# A minibinder at the surface of a fungal ACB domain

The starting design is an 81-residue helical minibinder, modelled with its third and fourth helices against an ACB domain-containing protein from Agaricomycotina. All structures and outcomes here are computed predictions, untested by experiment.

Target sequence: MSAFDKAVAIVKALPADGPTKPTQDQQLEFYGLFKQANEGDCTGPAPGAFNFTAKYKYNAWKKLEGMSKDDAKAKYVALLKSMLEKADDADSKKALEELSA

Starting binder: SEFERVFNKTAEHTKKVEDKHLKKKLELLLSLVKEAVKKPTPKLIKEIKDKAFEASIWIDNDDELFDLVDEMMILFMKIVQ

A model of the two together, with the target as the first chain:
């Protein structure tokens, strides 16, 4: 598994509470980087104002326009590492080791 | 009711979700919404909004499910406010 694939699995499995729970802004950042890494630039129209979550998701992806897929993967992994390093608990240390294996 | 219809459709779609982490998020959301319709409190409503946001972010390439969750939340908020 690539470091990116491991990082995606870790983010999806993060506990609902605890020191590594991503904020809403971090969740959007992970989403945007995930889309950029897998699909490249966002090309669809902006969603209507009625669905605010769709607008936030679109903007989180759209703002990464021009970033390469490899750079998006690297930034995804770096974001997760930064969060896990700050937490410094046993689960976070284990997750950091898995990313390096 | 329209809420019940949309709630049930959302629950049916959730059973078909292959991503186990997304499915668990949706199942928790559904159970909290069902509880809050009976016994709404400001704390529970805030938790439901947070859980709906979290689940909606990770619905990818399933516009029907995304729209169902969004519609359910709109109808839910009309019931509790």
């Amino acid at each position: 598994m690539s470091a990116f694939d491991k990082a995606v699995a870790i983010v999806k499995a993060l506990p609902a509470d605890g020191p590594t729970k991503p904020t809403q802004d971090q969740q959007l950042e992970f989403y945007g980087l995930f889309k950029q890494a897998n699909e490249g630039d966002c090309t669809g129209p902006a969603p209507g104002a009625f669905n605010f979550t769709a607008k936030y998701k679109y903007n989180a992806w759209k703002k990464l326009e021009g970033m390469s897929k490899d750079d998006a993967k690297a930034k995804y992994v770096a974001l997760l590492k930064s969060m896990l390093e700050k937490a410094d608990d046993a689960d976070s240390k284990k997750a950091l080791e898995e990313l390096s294996a | 009711s329209e809420f019940e219809r949309v709630f049930n459709k959302t629950a049916e779609h959730t059973k078909k979700v292959e991503d186990k982490h997304l499915k668990k998020k949706l199942e928790l959301l559904l159970s909290l919404v069902k509880e809050a319709v009976k016994k709404p409190t400001p704390k529970l409503i805030k938790e439901i909004k947070d859980k709906a946001f979290e689940a909606s972010i990770w619905i990818d390439n399933d516009d029907e499910l995304f729209d169902l969750v969004d519609e359910m939340m709109i109808l839910f908020m009309k019931i509790v406010q």

On helix 3, binder F53 and I57 lie across target Q24, Q27, L28 and Y31, while the nearby binder backbone hydrogen-bonds to target K57. On helix 4, binder F66 rests against target N51, T53, A54 and K57. Salt bridges join binder D19 to target K12 and binder D60 to target K35.

Each mutant is built from, and compared with, the best design so far, called the incumbent.

## Helices 3 and 4 and the loop between them

Binder I59, just past helix 3, makes a backbone hydrogen bond to target K57. Does I59→F weaken the interaction?

Yes, it weakens the predicted interaction. The mutant cannot be placed reliably on the target, so no contacts explain the loss, though a bulky ring might disturb the loop.

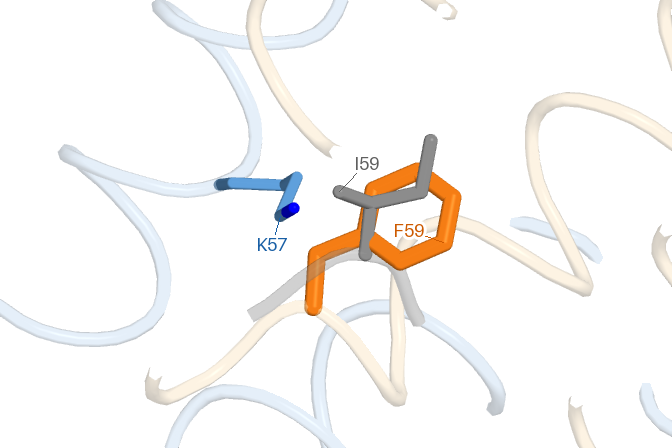
Binder I59→F beside target K57, with the old side chain gray, the new one orange and target residues blue. Here and below, any dashes link polar atoms that lie close in one sampled model; the description keeps to bonds found in a majority of the models.

Binder D70, on helix 4, only grazes target F50 and N51. Does D70→H make a better or a worse binder?

A far better one, by prediction, and it becomes the incumbent. The histidine hydrogen-bonds to the backbone of target F50 and rests against N51, while binder F53 gains contact with target Y56. Unlike a charged aspartate, histidine can donate a hydrogen bond and offer a flat ring, which probably suits this target loop.

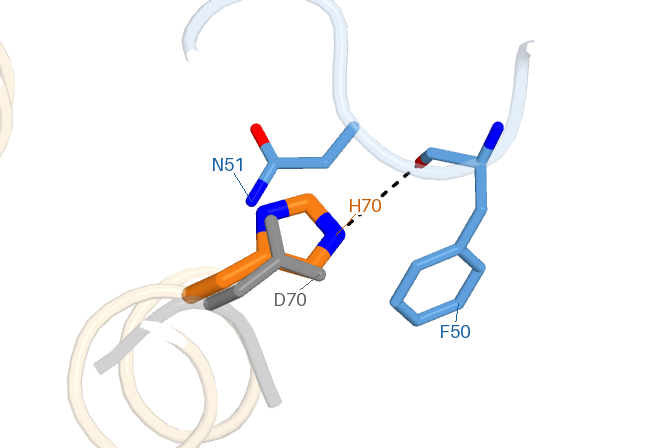
Binder D70→H beside target F50 and N51.

Binder F53 now touches target Q24, L28, T53 and Y56. In what direction, if any, would F53→G move binding?

Downward, in the model. Glycine only brushes target Q24 and T53, and binder I57 loses target Y31. Binder E54 gains a salt bridge to target K21 and binder W58 a hydrogen bond to target Q27, but these apparently cannot make up for the missing ring.

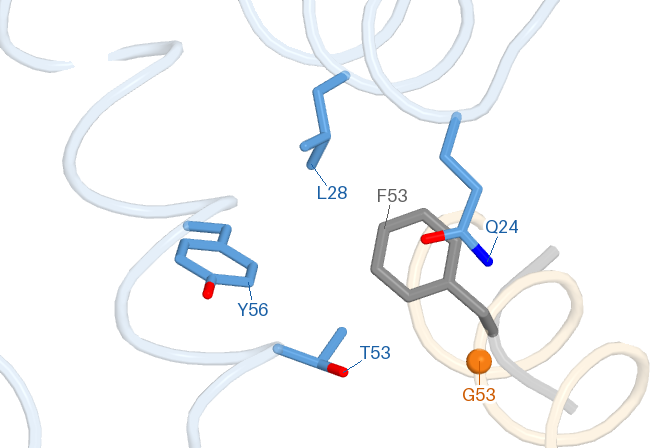
Binder F53→G among target Q24, L28, T53 and Y56.

Binder F66 lies against target N51, T53 and A54. Does F66→L improve complementarity at the interface?

No, predicted binding is about the same, and F66 stays. Leucine keeps target A54 and makes a backbone hydrogen bond to target N51, which binder D67 now also bonds to. Some helix 3 contacts are lost, but a smaller hydrophobic side chain seems adequate here.

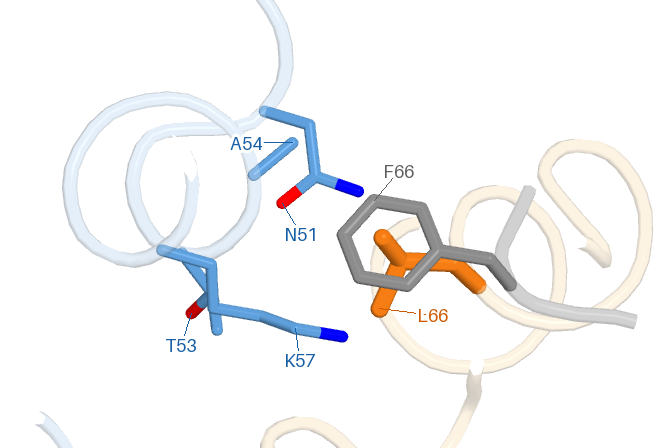
Binder F66→L among target N51, T53, A54 and K57.

Binder F53 covers target Q24, L28, T53 and Y56, and binder H70 holds target F50 and N51. Do F53→R and H70→S together weaken the interaction?

Yes, the modelled interaction weakens. Arginine keeps only target Q24, and serine hydrogen-bonds to target N51 instead of the F50 backbone. Removing both rings probably costs packing, though each replacement's share is unknown.

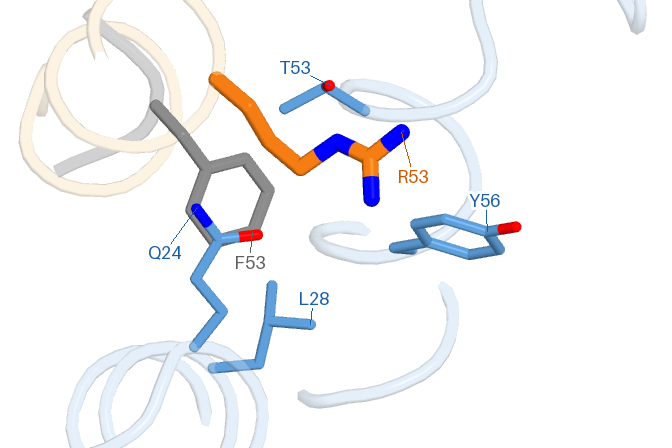
Binder F53→R among target Q24, L28, T53 and Y56.

## Helix 3 and the contacts around target K12

Binder K51 touches target A16 and sits near the like-charged target K21, while binder W58 meets target V11, F30 and Y31. Would K51→L with W58→M give a better or a worse binder?

A better binder is predicted, and both replacements carry forward. Leucine makes no lasting target contact, and methionine leans on target K12. Relief of charge repulsion may help, as may a slimmer side chain at position 58, but the two cannot be separated.

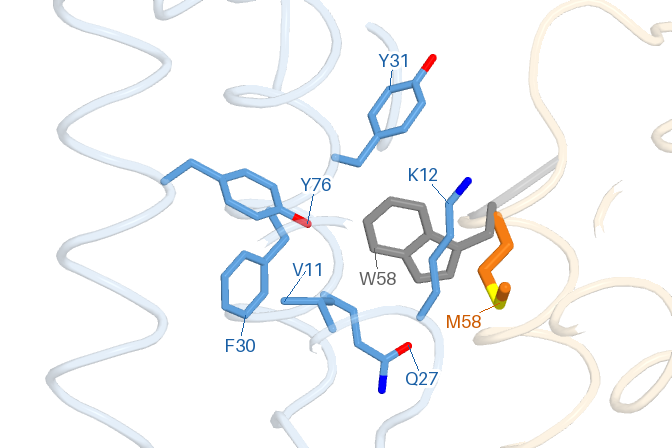
Binder W58→M with nearby target residues including V11, K12, F30 and Y31.

In this incumbent, binder F53 sits against target Q24, Q27 and L28. Which way, if any, would F53→V move binding?

Sharply downward, by prediction. No dependable bound arrangement emerges. Short, branched valine probably cannot reproduce the ring's broad contact, although size alone is no explanation, since glycine costs less in an earlier incumbent.

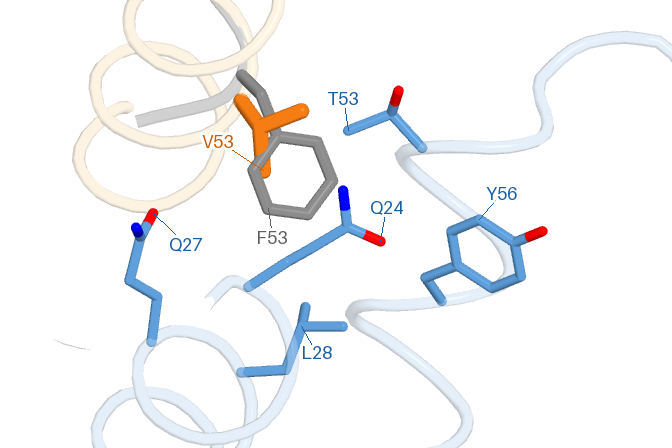
Binder F53→V among target Q24, Q27, L28, T53 and Y56.

Binder I57 presses against target Q27, L28, Y31 and K57. Does I57→V improve the fit?

Yes, computed binding improves, and this mutant becomes the incumbent. Valine keeps target Q27, L28 and Y31 and trades packing against target K57 for a backbone hydrogen bond to it. Having one carbon fewer may let the end of the helix settle more comfortably.

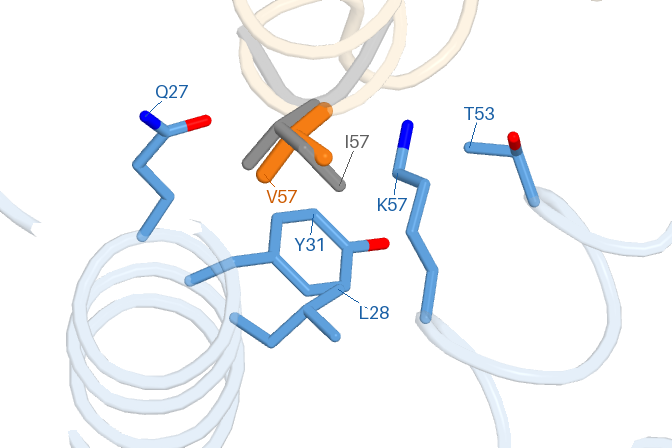
Binder I57→V among target Q27, L28, Y31, T53 and K57.

Binder D19, in a loop, touches target K12 and forms a salt bridge with it, while binder S56 makes a backbone hydrogen bond to target K57. Do D19→P and S56→A weaken the interaction?

Yes, the predicted interaction weakens greatly. Proline has no stable contact with the target, whereas alanine keeps the backbone bond. The lost charge pair or a stiffened loop could be responsible, but a cost from alanine cannot be excluded.

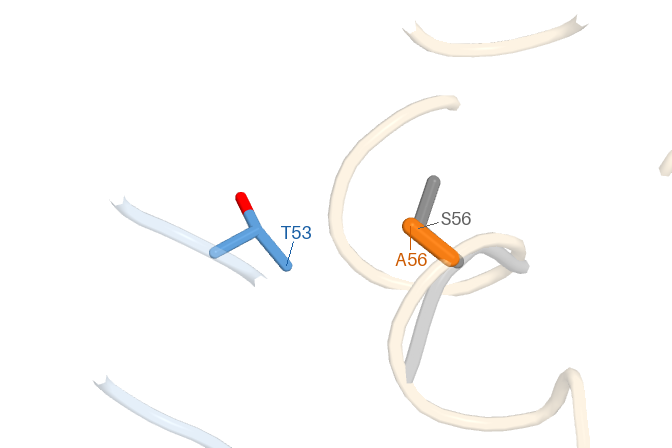
Binder S56→A beside target T53.

The ring of binder F53 spans target Q24, Q27, L28 and T53. Does F53→D turn this into a better or a worse binder?

A far worse one in the model, with no trustworthy placement on the target. Aspartate removes the broad nonpolar surface and would bring a charge beside target L28, where shedding its water is likely to be costly.

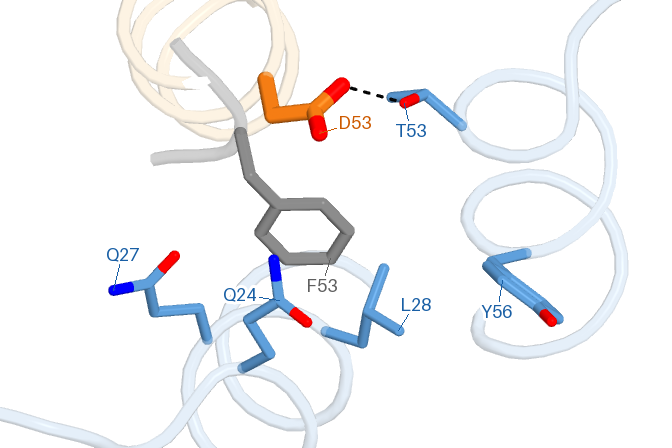
Binder F53→D among target Q24, Q27, L28, T53 and Y56.

## Around target K57 and along helix 4

Binder V57 touches target Q27, L28 and Y31 and bonds to K57, while binder F66 covers target N51, T53, A54 and K57. In what direction, if any, would V57→I with F66→A move binding?

Steeply downward, as computed. Isoleucine gives up the backbone hydrogen bond, and alanine merely skims target N51. Isoleucine is already the poorer choice at position 57, and the larger drop here suggests that stripping the side chain at 66 adds to the cost.

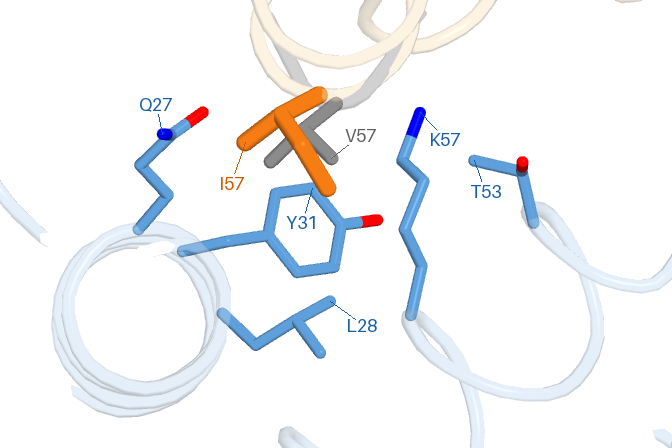
Binder V57→I among target Q27, L28, Y31, T53 and K57.

Binder E71, on helix 4, has no persistent contact with the target. Does E71→K improve complementarity?

No, predicted binding is essentially unchanged, and E71 is kept. Lysine does not engage the target either, which probably explains why reversing the charge matters so little.

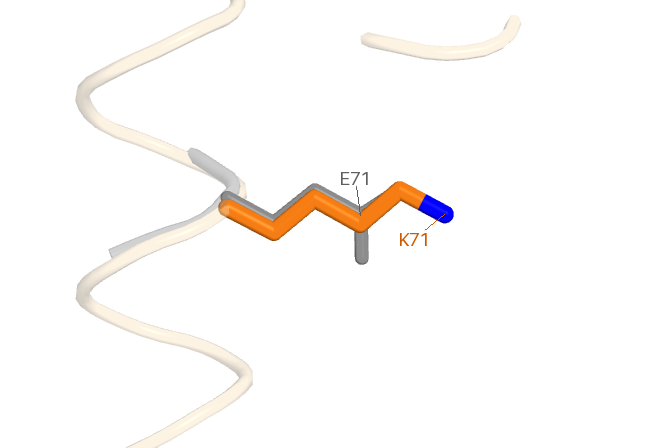
Binder E71→K, with no target residue near enough to draw.

Binder V57 nestles against target Q27, L28 and Y31, with a backbone hydrogen bond to target K57. Does V57→A weaken the interaction?

Yes, the modelled interaction weakens severely, and the binder's position becomes uncertain. Alanine probably leaves too much space unfilled. With isoleucine apparently a little too large, this site seems to have a narrow size preference.

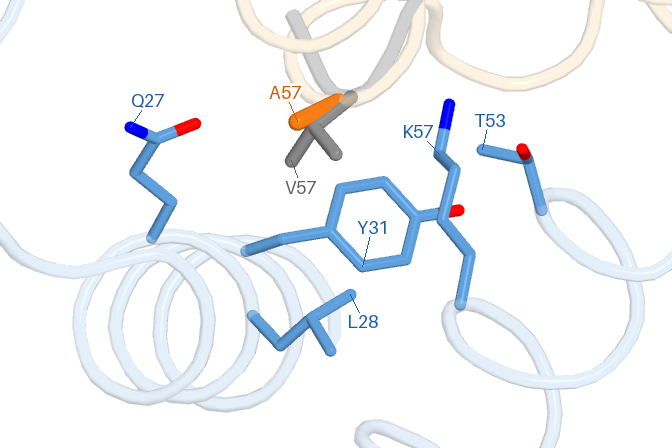
Binder V57→A among target Q27, L28, Y31, T53 and K57.

## The salt bridges and the target's F50 loop

Binder D19 pairs with target K12, which binder M58 now only just reaches. Would D19→T with M58→R make a better or a worse binder?

A much worse binder is predicted, without a reliable docked arrangement. Threonine cannot form the salt bridge, and arginine would add positive charge near the same lysine. Either or both could account for the loss.

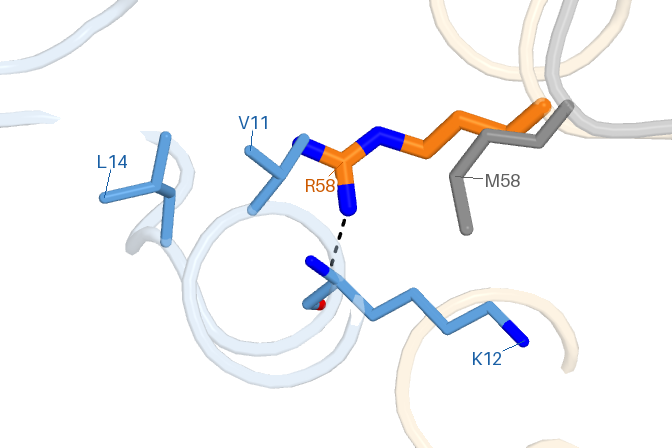
Binder M58→R beside target V11, K12 and L14.

Binder S56 makes a backbone hydrogen bond to target K57, and binder D60, in the loop after helix 3, pairs with target K35 near the like-charged target E39. Where, if anywhere, would S56→T with D60→A move binding?

Far downward, by prediction. Threonine keeps its backbone bond, but binder V57 loses its own. Alanine touches target F34 and makes a backbone hydrogen bond to target K35. Losing the salt bridge may outweigh any relief from repulsion, and branched threonine may also unsettle the helix.

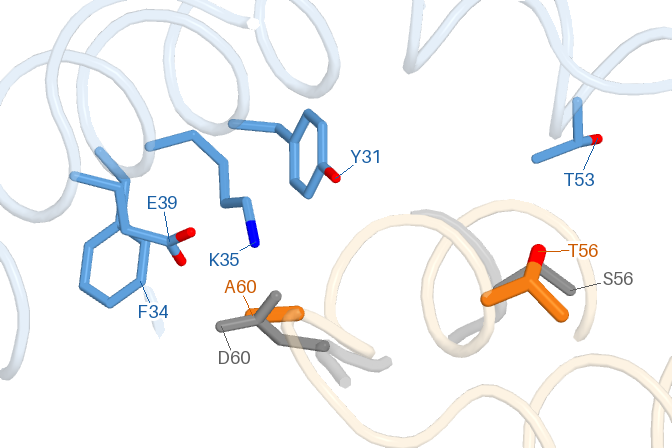
Binder D60→A and S56→T among target Y31, F34, K35, E39 and T53.

Binder F53 lies over target Q24, Q27, L28 and T53, and binder D60 pairs with target K35. Do F53→I and D60→L improve complementarity?

No, computed binding worsens greatly, and the complex is too uncertain for its contacts to be read. The mutant removes both an aromatic ring and a charge partner, so neither replacement can take the blame alone.

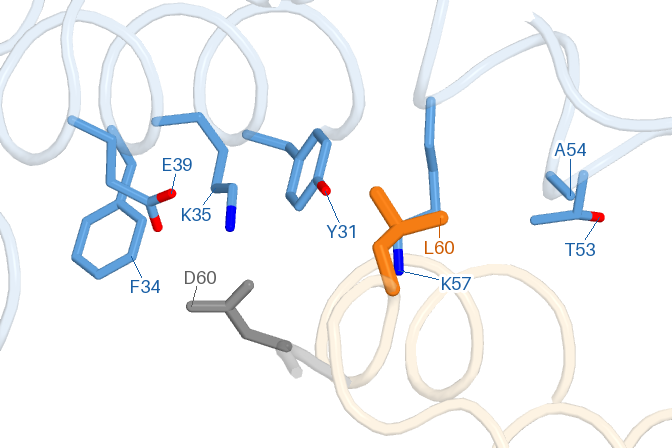
Binder D60→L, laid onto the earlier design's pose, near target residues including F34, K35 and E39.

Binder H70 hydrogen-bonds to the backbone of target F50 and leans on target N51. Does H70→N weaken the interaction?

Yes, it weakens the predicted interaction. Asparagine makes only glancing contact with target T53, and binder F53 and F66 both lose some packing. Since asparagine can also donate hydrogen bonds, histidine's reach and shape probably matter too.

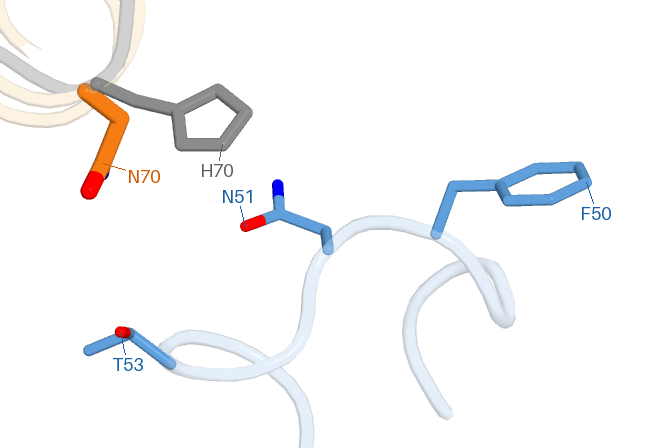
Binder H70→N beside target F50, N51 and T53.

## The whole interface

The best design overall carries K51→L, I57→V, W58→M and D70→H. It is predicted to bind far better than the starting design, and its interface is modelled with confidence.

Its sequence: SEFERVFNKTAEHTKKVEDKHLKKKLELLLSLVKEAVKKPTPKLIKEIKDLAFEASVMIDNDDELFDLVHEMMILFMKIVQ

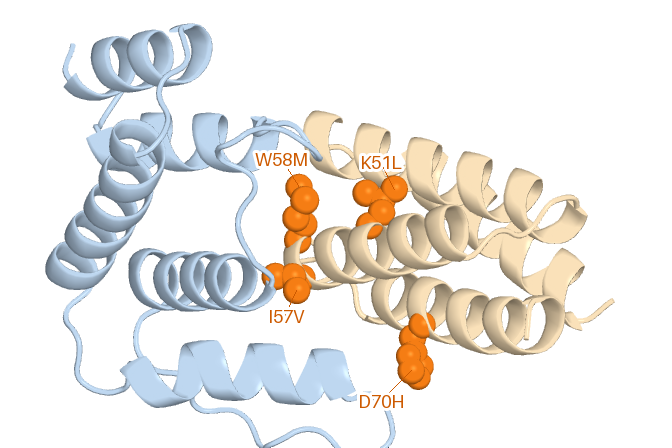
The final complex, with the target pale blue, the binder pale orange and side chains that differ from the start as orange spheres.

What does this target want from a binder?

The predictions favor a closely sized hydrophobic center. Binder position 53 does best with phenylalanine across target Q24, Q27, L28 and T53, and binder position 57 with valine against target Q27, L28 and Y31. On helix 4, they favor phenylalanine or leucine at 66 and histidine at 70, where it reaches the backbone of target F50.

Around that center, the favored designs keep backbone hydrogen bonds to target K57 and aspartates at binder 19 and 60, facing target K12 and K35, though those aspartates are only ever replaced alongside another residue. Leucine at binder 51 and methionine at 58 are favored as a pair, while binder 71 accepts either charge.

The predictions argue against removing the binder's ring at 53, shrinking 57 to alanine, putting phenylalanine at 59, or using aspartate or asparagine at 70. More tentatively, they disfavor alanine at 66 and positive charge beside the target's lysines.